Substitutions in a minibinder against 4a-hydroxytetrahydrobiopterin dehydratase

The target is 4a-hydroxytetrahydrobiopterin dehydratase from an unclassified member of the Chloroflexota.

Target sequence: MQENKNNIINLRNFVDTYLDWKVISPVDQKFLPFHEQLIREYEFSSDKHTYEFAYAVLVLAEKHNHHPTLIAEWHKVTLVWSTHSQKTITELDIEMAKLSDEIYQKIINREF

Starting binder sequence: MSKKPDYKLILKPAPDDDPNAIGDVEIEEDPKNASEEEYKKVKKKLIKLAKLWIKQQIKRKKN

This is the structural model for those sequences.
């Protein structure tokens, strides 16, 4: 109702500002829900940084008791944030996406 | 000549409304694309991530 209308506006503002994040509604992906999700791919120059990012995201997830789908590949991590119990993207998902970006920036900028 | 490892670790959260679900962990790997030494190092890291994920999912259900 009113909360859904505000969530749509907040999500629109987020993806207009954070251009690396996309909204998807995957129907055919195994184990993914049928609702809207936030997705981003992160690329790395080393295996070490790739692992450090994945590990830090798991720590973030435990701190907030909210876990993403995480896909780790060679020098790449993909994160998908959504709220399964509400079958949508919530304010918490947006916050997690922002915090994930902060982790990424810290890792790639560690050696100033 | 050694090639980069070809792997995919997939960690999926359990549904919030199932107290016994742990979520899914999948590892897809093709060791022919990397030296056994490089692949062994990558696999150790993937297993550590998977174990941490599982521990977090179990802890979440008990709280």
């Amino acid at each position: 109702m009113q909360e859904n209308k505000n969530n749509i506006i907040n999500l629109r503002n987020f993806v207009d500002t954070y251009l690396d994040w996309k909204v998807i509604s995957p129907v055919d992906q195994k184990f993914l829900p049928f609702h809207e999700q936030l997705i981003r791919e992160y690329e790395f120059s080393s295996d070490k940084h790739t692992y450090e990012f994945a590990y830090a995201v798991l720590v973030l997830a435990e701190k907030h008791n909210h876990h993403p789908t995480l896909i780790a590949e060679w020098h790449k991590v993909t994160l998908v944030w959504s709220t399964h119990s509400q079958k949508t993207i919530t304010e918490l998902d947006i916050e997690m996406a922002k915090l994930s970006d902060e982790i990424y920036q810290k890792i790639i900028n560690r050696e100033f | 000549m050694s090639k980069k490892p070809d792997y995919k670790l997939i960690l999926k959260p359990a549904p919030d409304d199932d107290p016994n679900a742990i979520g899914d962990v999948e590892i897809e790997e093709d060791p022919k694309n990397a030296s056994e030494e490089e692949y062994k190092k990558v696999k150790k890291k993937l297993i550590k991530l998977a174990k941490l994920w599982i521990k977090q999912q179990i802890k979440r259900k008990k709280n």

All structures and binding changes here are computational predictions, not experimental observations.

Variant 1 makes the substitutions L11->V and Q57->L in the starting binder. L11, on the first strand, packs against target L58 and L70 and shares a backbone hydrogen bond with the latter, while helix residue Q57 only grazes target H67. The variant ranks far worse than the start, which remains the running best. No reliable binding pose emerges. Valine may fit the strand position poorly, but its effect cannot be separated from that of the helix change.

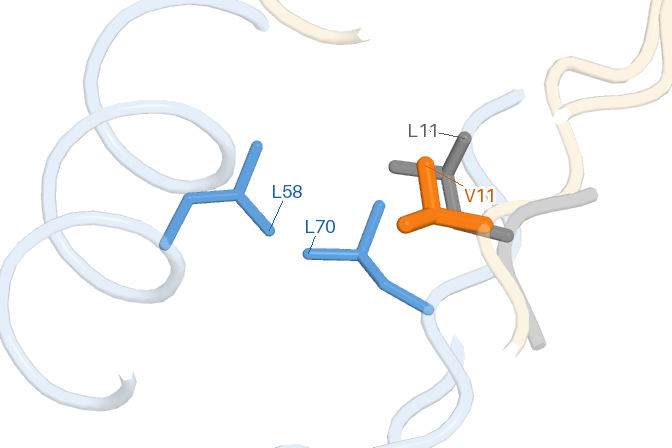
L11->V beside target L58 and L70, with the old side chain gray, the new one orange and target residues blue. These views use one predicted model apiece and draw its polar contacts as dashes; the text goes by what most predictions agree on, which may be fewer bonds.

Variant 2 combines P5->V and W53->F. Loop residue P5 rests on target W74, and W53, in the helix, lies against target L58, H67 and P68. Predicted binding is greatly improved, and this becomes the running best. V5 still meets target W74, while F53 keeps target L58 and H67 but gives up P68. Binder D17 gains contact with target S85. The smaller ring may let the helix settle more comfortably, though either substitution could be responsible.

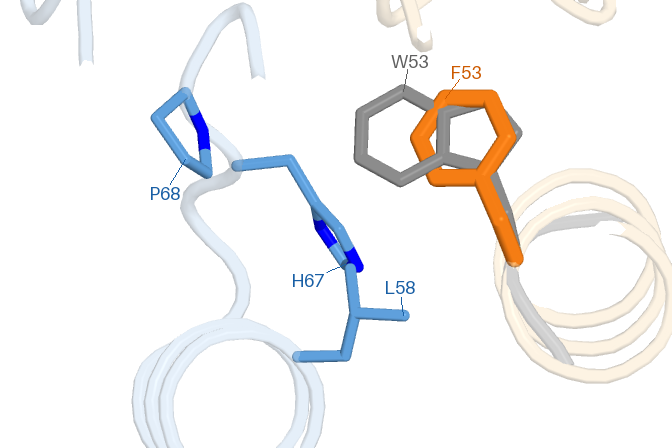
W53->F with target L58, H67 and P68.

Variant 3 tries L9->I and L49->A. Strand residue L9 pairs through its backbone with target A72, and helix residue L49 sits against target Y51, A54 and Y55. It scores far below the running best. I9 keeps the pairing and adds packing on target A72, but A49 hardly reaches the target helix, and binder K45 loses its salt bridge to target D47. Removing leucine's hydrophobic bulk from between the helices is the likelier cause.

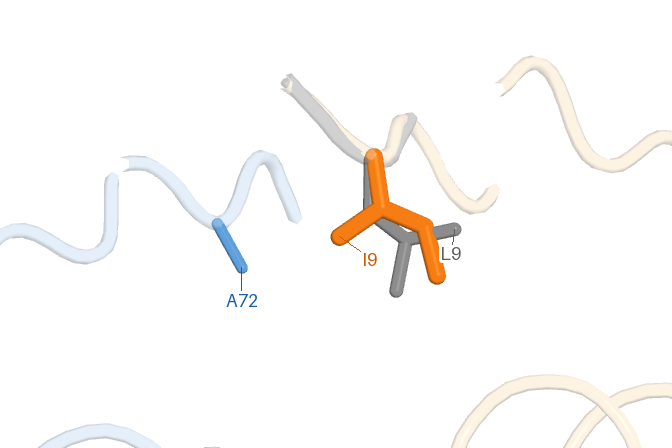
L9->I next to target A72.

Variant 4 carries L11->F, D16->H and Q56->L. L11 packs on target L58 and L70, and loop residue D16 hydrogen-bonds to target S85. Helix residue Q56 touches target E62 and hydrogen-bonds to target H67 and the L58 backbone. The result is far inferior by the score. F11 preserves leucine's contacts, but the hydrogen bonds from positions 16 and 56 vanish, and binder P15 and D17 lose their hold on target H84 and S85. A new salt bridge from binder R60 to target E62 apparently cannot compensate.

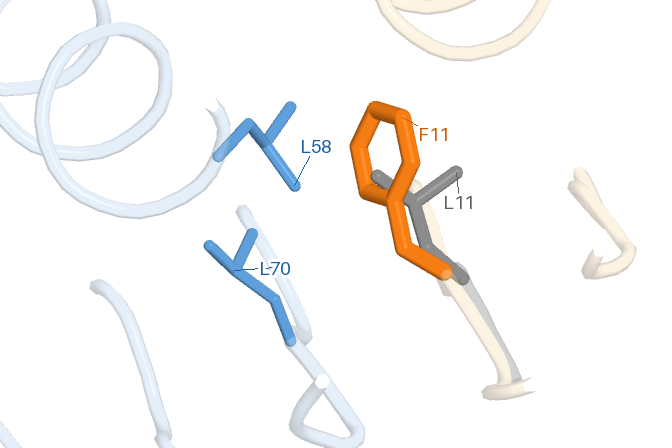
L11->F with target L58 and L70.

Variant 5 introduces K3->R and K12->Y. K3, in the N-terminal loop, brushes target W74, and strand residue K12 brushes target T69. Predicted binding is essentially unchanged, and neither substitution is kept. R3 stays marginal, while Y12 now packs against target T69, a contact that seems to add little.

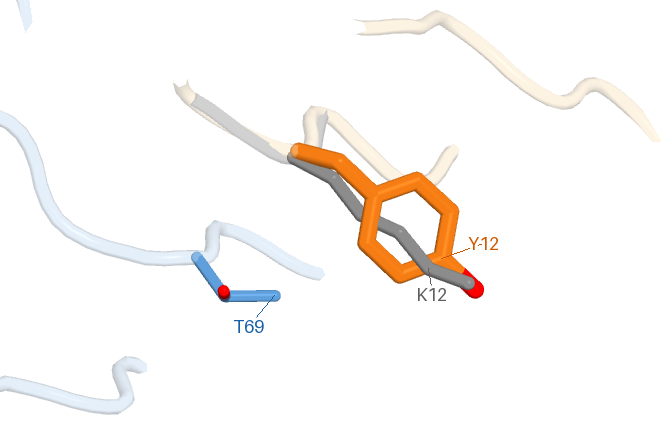
K12->Y beside target T69.

Variant 6 pairs Y7->F with K45->E. Strand residue Y7 lies along target A72, E73 and W74 and hydrogen-bonds to the E73 backbone. Helix residue K45 touches target Y51 and forms a salt bridge with target D47. The variant ranks about level with the running best and is set aside. Both new residues retain the packing, but the hydrogen bond and salt bridge go, as does binder L49's contact with target Y51. Neither polar interaction appears essential.

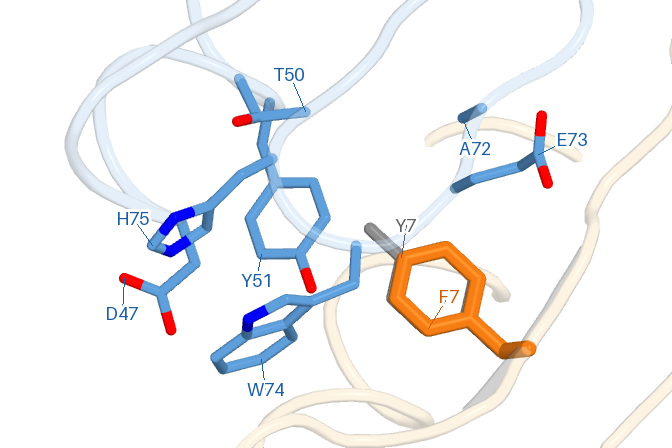
Y7->F among target D47, T50, Y51, A72, E73, W74 and H75.

Variant 7 makes K3->Y and L49->N. K3 has only a glancing contact with target W74, whereas L49 nestles against target Y51, A54 and Y55. Predicted binding is sharply reduced. The binder can no longer be placed with confidence. As with alanine, the suspicion falls on position 49, where a polar amide would be a poor match for a largely hydrophobic patch.

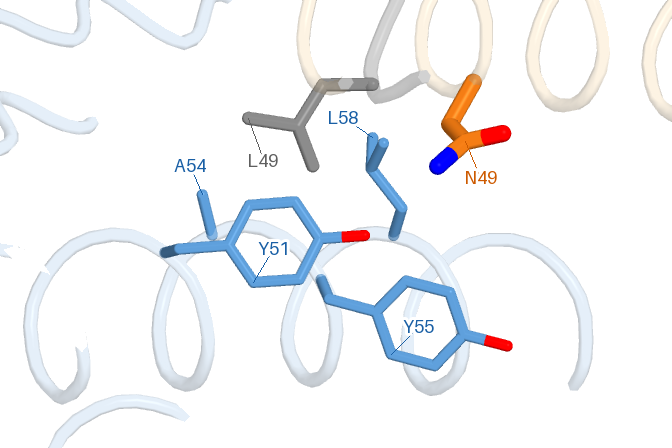
L49->N laid onto the earlier design's pose, with target Y51, A54, Y55 and L58.

Variant 8 combines E36->K and K45->E, both in the helix. E36 has no consistent target contact, and K45 meets target D47 and Y51. It scores about the same, so the running best stands. K36 stays off the interface, E45 keeps only target Y51, and binder L49 again leaves that ring. The salt bridge once more looks dispensable, perhaps because water competes well for these charges.

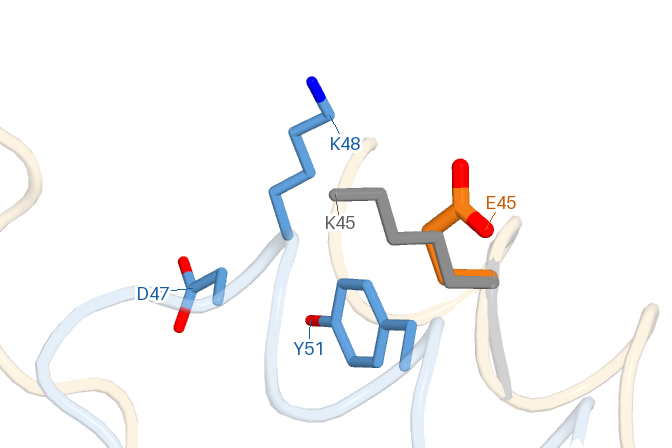
K45->E with target D47, K48 and Y51.

Variant 9 carries M1->N, K4->R and K45->E. M1 makes no lasting contact, loop residue K4 leans on target W74, and K45 touches target D47 and Y51. This variant ranks better and becomes the running best. N1 remains free, R4 lies on target W74 and E45 on target Y51. Binder K48 gains target Y55, while V5 loses target W74 and L49 loses target Y51. Since K45->E accompanies no gain in earlier variants, arginine's flat charged group against tryptophan is a plausible contributor, though it is not isolated.

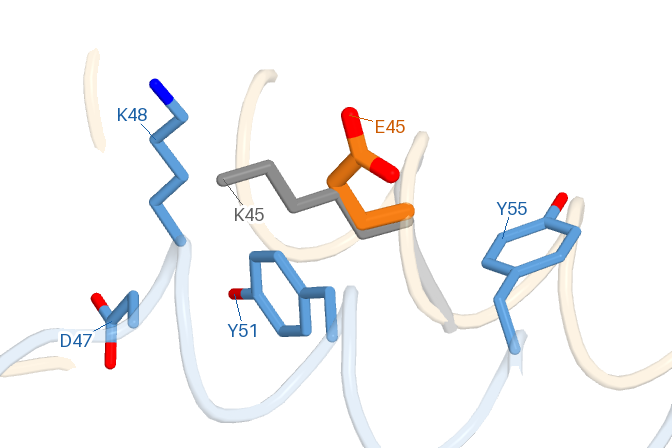
K45->E with target D47, K48, Y51 and Y55.

Variant 10 tries L9->A, V42->I and Q57->R. L9 pairs with the backbone of target A72. In the helix, V42 skims target D47 and Y51, and Q57 skims target H67. The variant is far inferior by the score. A9 keeps the pairing and I42 packs more fully, but R57 finds no stable partner, and binder F53 and Q56 stop packing on target H67. The helix may have shifted, through either lost bulk at position 9 or its own substitutions.

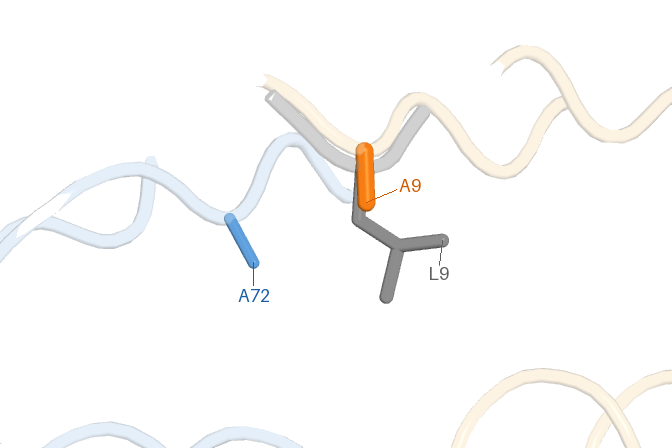
L9->A next to target A72.

Variant 11 makes L11->K and E45->R. L11 sits against target L58 and L70, and E45 against target Y51. It ranks far worse than the running best. The prediction settles on no trustworthy pose. Position 45 has already accommodated a positive residue, so the more probable problem is lysine's charge beside the target leucines.

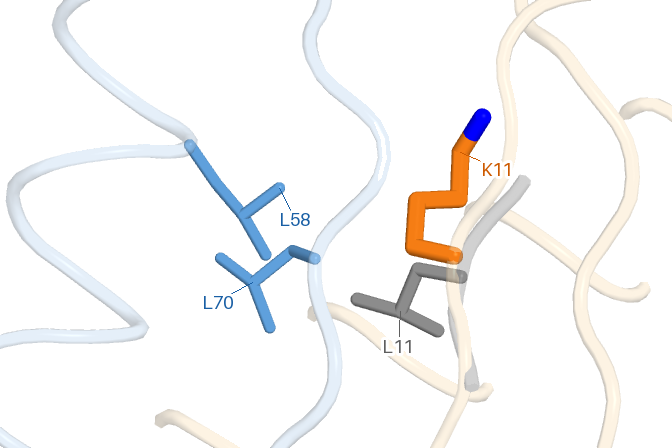
L11->K with target L58 and L70.

Variant 12 introduces K12->T and E29->M. K12 lightly touches target T69, and E29, on the second strand, has no regular contact with the target. Predicted binding is improved, and both substitutions pass into the running best. The contacts are unchanged and do not explain the gain. Threonine's preference for strands might help the binder hold its shape.

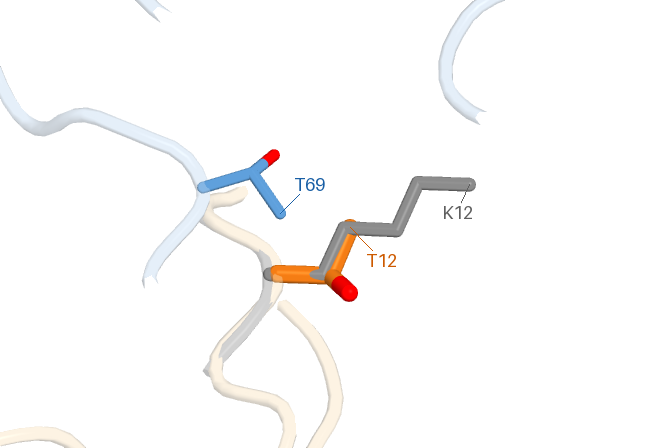
K12->T beside target T69.

Variant 13 combines Y7->G and P13->T. Y7 covers target A72, E73 and W74, while P13, in the loop after the strand, fits against target H67, P68 and T69. It scores far below the running best. G7 scarcely touches the ring's former partners, and T13 loses target T69. Binder L9 and P15 also lose packing, and D16 loses a hydrogen bond to target S85. Removing the ring and adding flexibility at both ends probably loosens the whole strand.

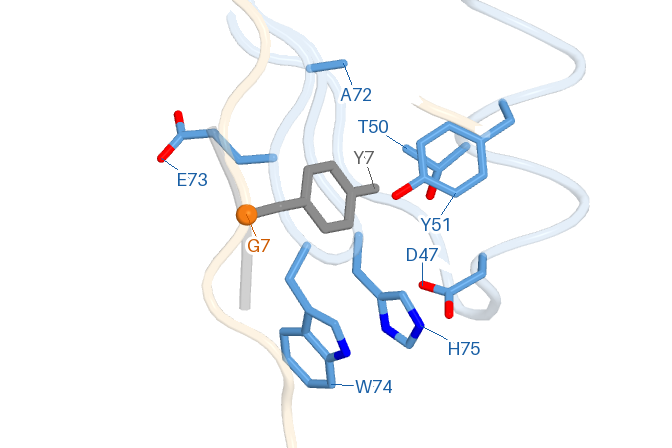
Y7->G among target D47, T50, Y51, A72, E73, W74 and H75.

Variant 14 pairs L11->E with L52->I. L11 contacts target L58 and L70, and helix residue L52 contacts target Y55 and L58. Predicted binding is about unchanged, and the pair is not adopted. I52 keeps both partners, while E11 loses target L58 but retains packing and backbone pairing with target L70. The contacts do not explain why a charge is tolerated here, but position 11 evidently need not always be hydrophobic.

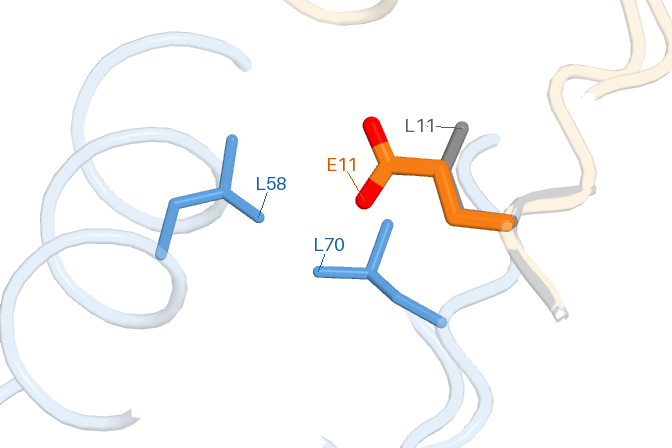
L11->E with target L58 and L70.

Variant 15 makes L11->I and D16->E. L11 rests on target L58 and L70, and D16 hydrogen-bonds to the side chain and backbone of target S85. The variant roughly ties with the running best, which stays. I11 reproduces leucine's contacts. E16 reaches target H66, T83 and H84 and bonds to the backbone of target H84 and S85, and binder Y7 gains target Y51. The longer acid seems to trade one polar arrangement for a comparable one.

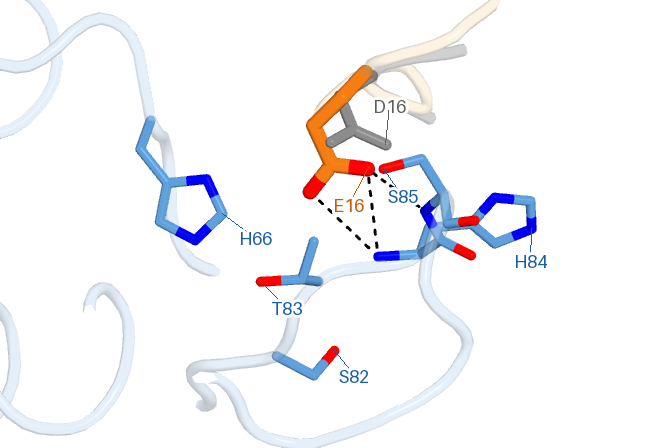
D16->E with target H66, S82, T83, H84 and S85.

Variant 16 tries L9->V and K59->R. L9 now packs on target A72 as well as pairing with it, and helix residue K59 forms a salt bridge with target E62. It scores on a par with the running best and is not carried forward. V9 keeps only the backbone bond, R59 preserves the bridge, and binder L49 gains target L58. These conservative changes appear to retain what matters.

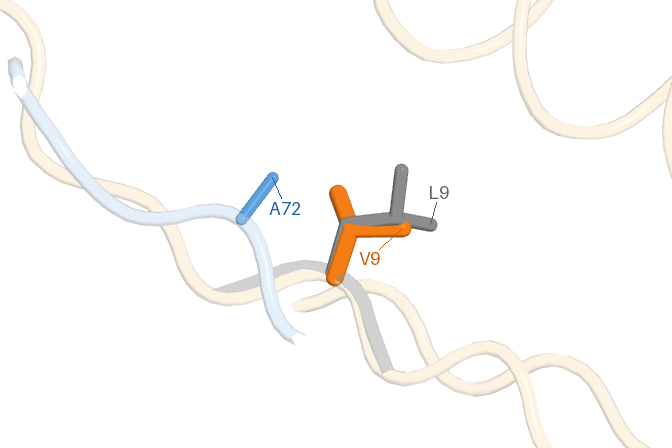
L9->V next to target A72.

Variant 17 carries L11->H and E45->D. L11 lies against target L58 and L70, and E45 against target Y51. Predicted binding is greatly reduced. H11 keeps the strand pairing and bonds to the backbone of target P68 but packs on neither leucine, while D45 still meets target Y51. Binder L9, L49 and L52 lose contacts as L46, F53 and R60 gain others. Histidine may be pushing the interface into a less favorable arrangement.

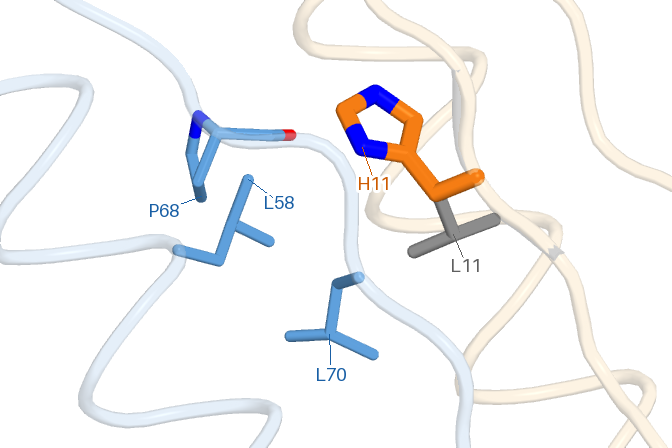
L11->H with target L58, P68 and L70.

Variant 18 combines L11->Y, L46->F and F53->W. L11 touches target L58 and L70, helix residue L46 grazes target Y51, and F53 lies on target L58 and H67. It ranks far worse. Y11 keeps leucine's contacts and F46 packs on target Y51, but W53 lacks target H67, and binder L9 no longer packs on target A72. Larger rings may crowd the space around target L58, consistent with the earlier gain that accompanies W53->F.

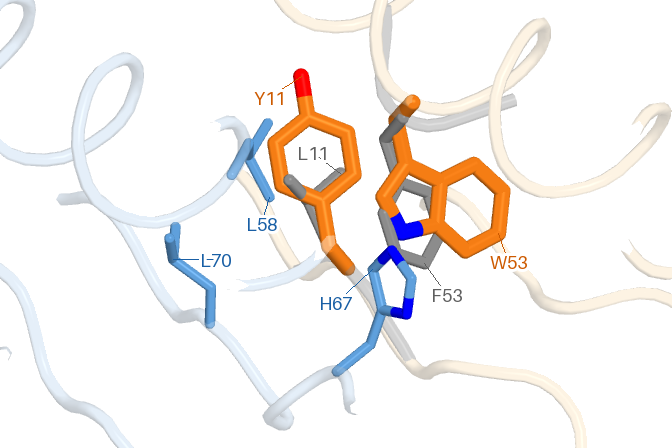
L11->Y and F53->W with target L58, H67 and L70.

Variant 19 makes D6->P, P13->T and K48->G. D6, at the start of the strand, brushes target W74. P13 contacts target H67, P68 and T69, and helix residue K48 rests on target Y55. The variant scores below the running best. P6 leaves the target, T13 again loses target T69, and G48 hardly reaches target Y55, although binder R60 gains target H67. Lost packing could explain the drop, as could proline in a strand or glycine in a helix.

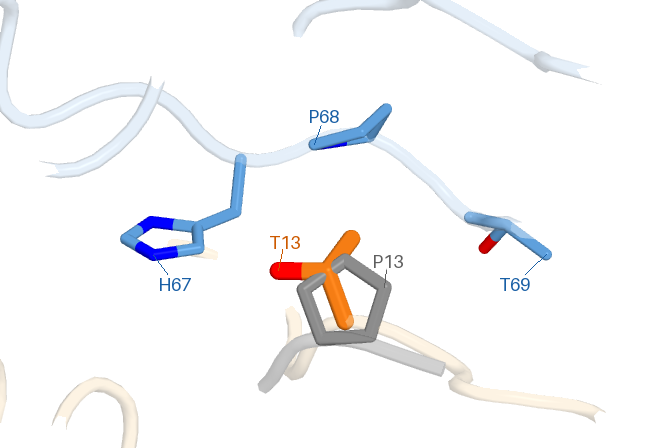
P13->T with target H67, P68 and T69.

The best design overall is variant 12, which carries M1->N, K4->R, P5->V, K12->T, E29->M, K45->E and W53->F. It ranks far better than the start, and its interface is predicted with confidence.

Final binder sequence: NSKRVDYKLILTPAPDDDPNAIGDVEIEMDPKNASEEEYKKVKKELIKLAKLFIKQQIKRKKN

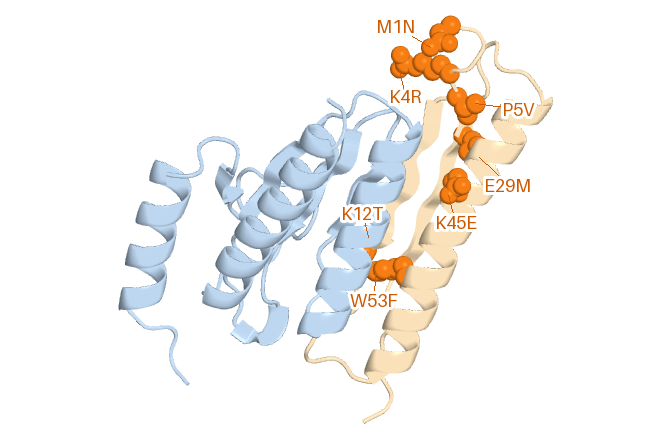
The final complex, with the target pale blue, the binder pale orange and side chains that differ from the start as orange spheres.

The predictions favor a binder that pairs a strand with target L70 and A72 through the backbones of positions 11 and 9, and lays a helix along target Y51, A54, Y55 and L58. Because every variant changes several residues, individual preferences are inferences. On the strand, position 7 suits an aromatic ring, with the hydroxyl optional, and position 9 suits leucine or valine. Leucine or isoleucine is the safest choice at 11. Glutamate is tolerated there alongside L52->I, but variants with valine, lysine, histidine, phenylalanine or tyrosine all rank far worse.

On the helix, the favored pattern is leucine at 49, leucine or isoleucine at 52, and phenylalanine rather than tryptophan at 53. Glutamine at 56 supplies hydrogen bonds to target H67 and the L58 backbone, and lysine or arginine at 59 pairs with target E62. In the loops, the predictions favor arginine at 4 against target W74, proline at 13, and an acid at 16 that hydrogen-bonds around target H84 and S85.

A salt bridge to target D47 appears unnecessary, and extra contacts alone do not ensure better predicted binding. The changes to avoid are small or polar residues at 49, glycine in place of packing side chains, several large rings around target L58, and the combined loss of hydrogen bonds at 16 and 56.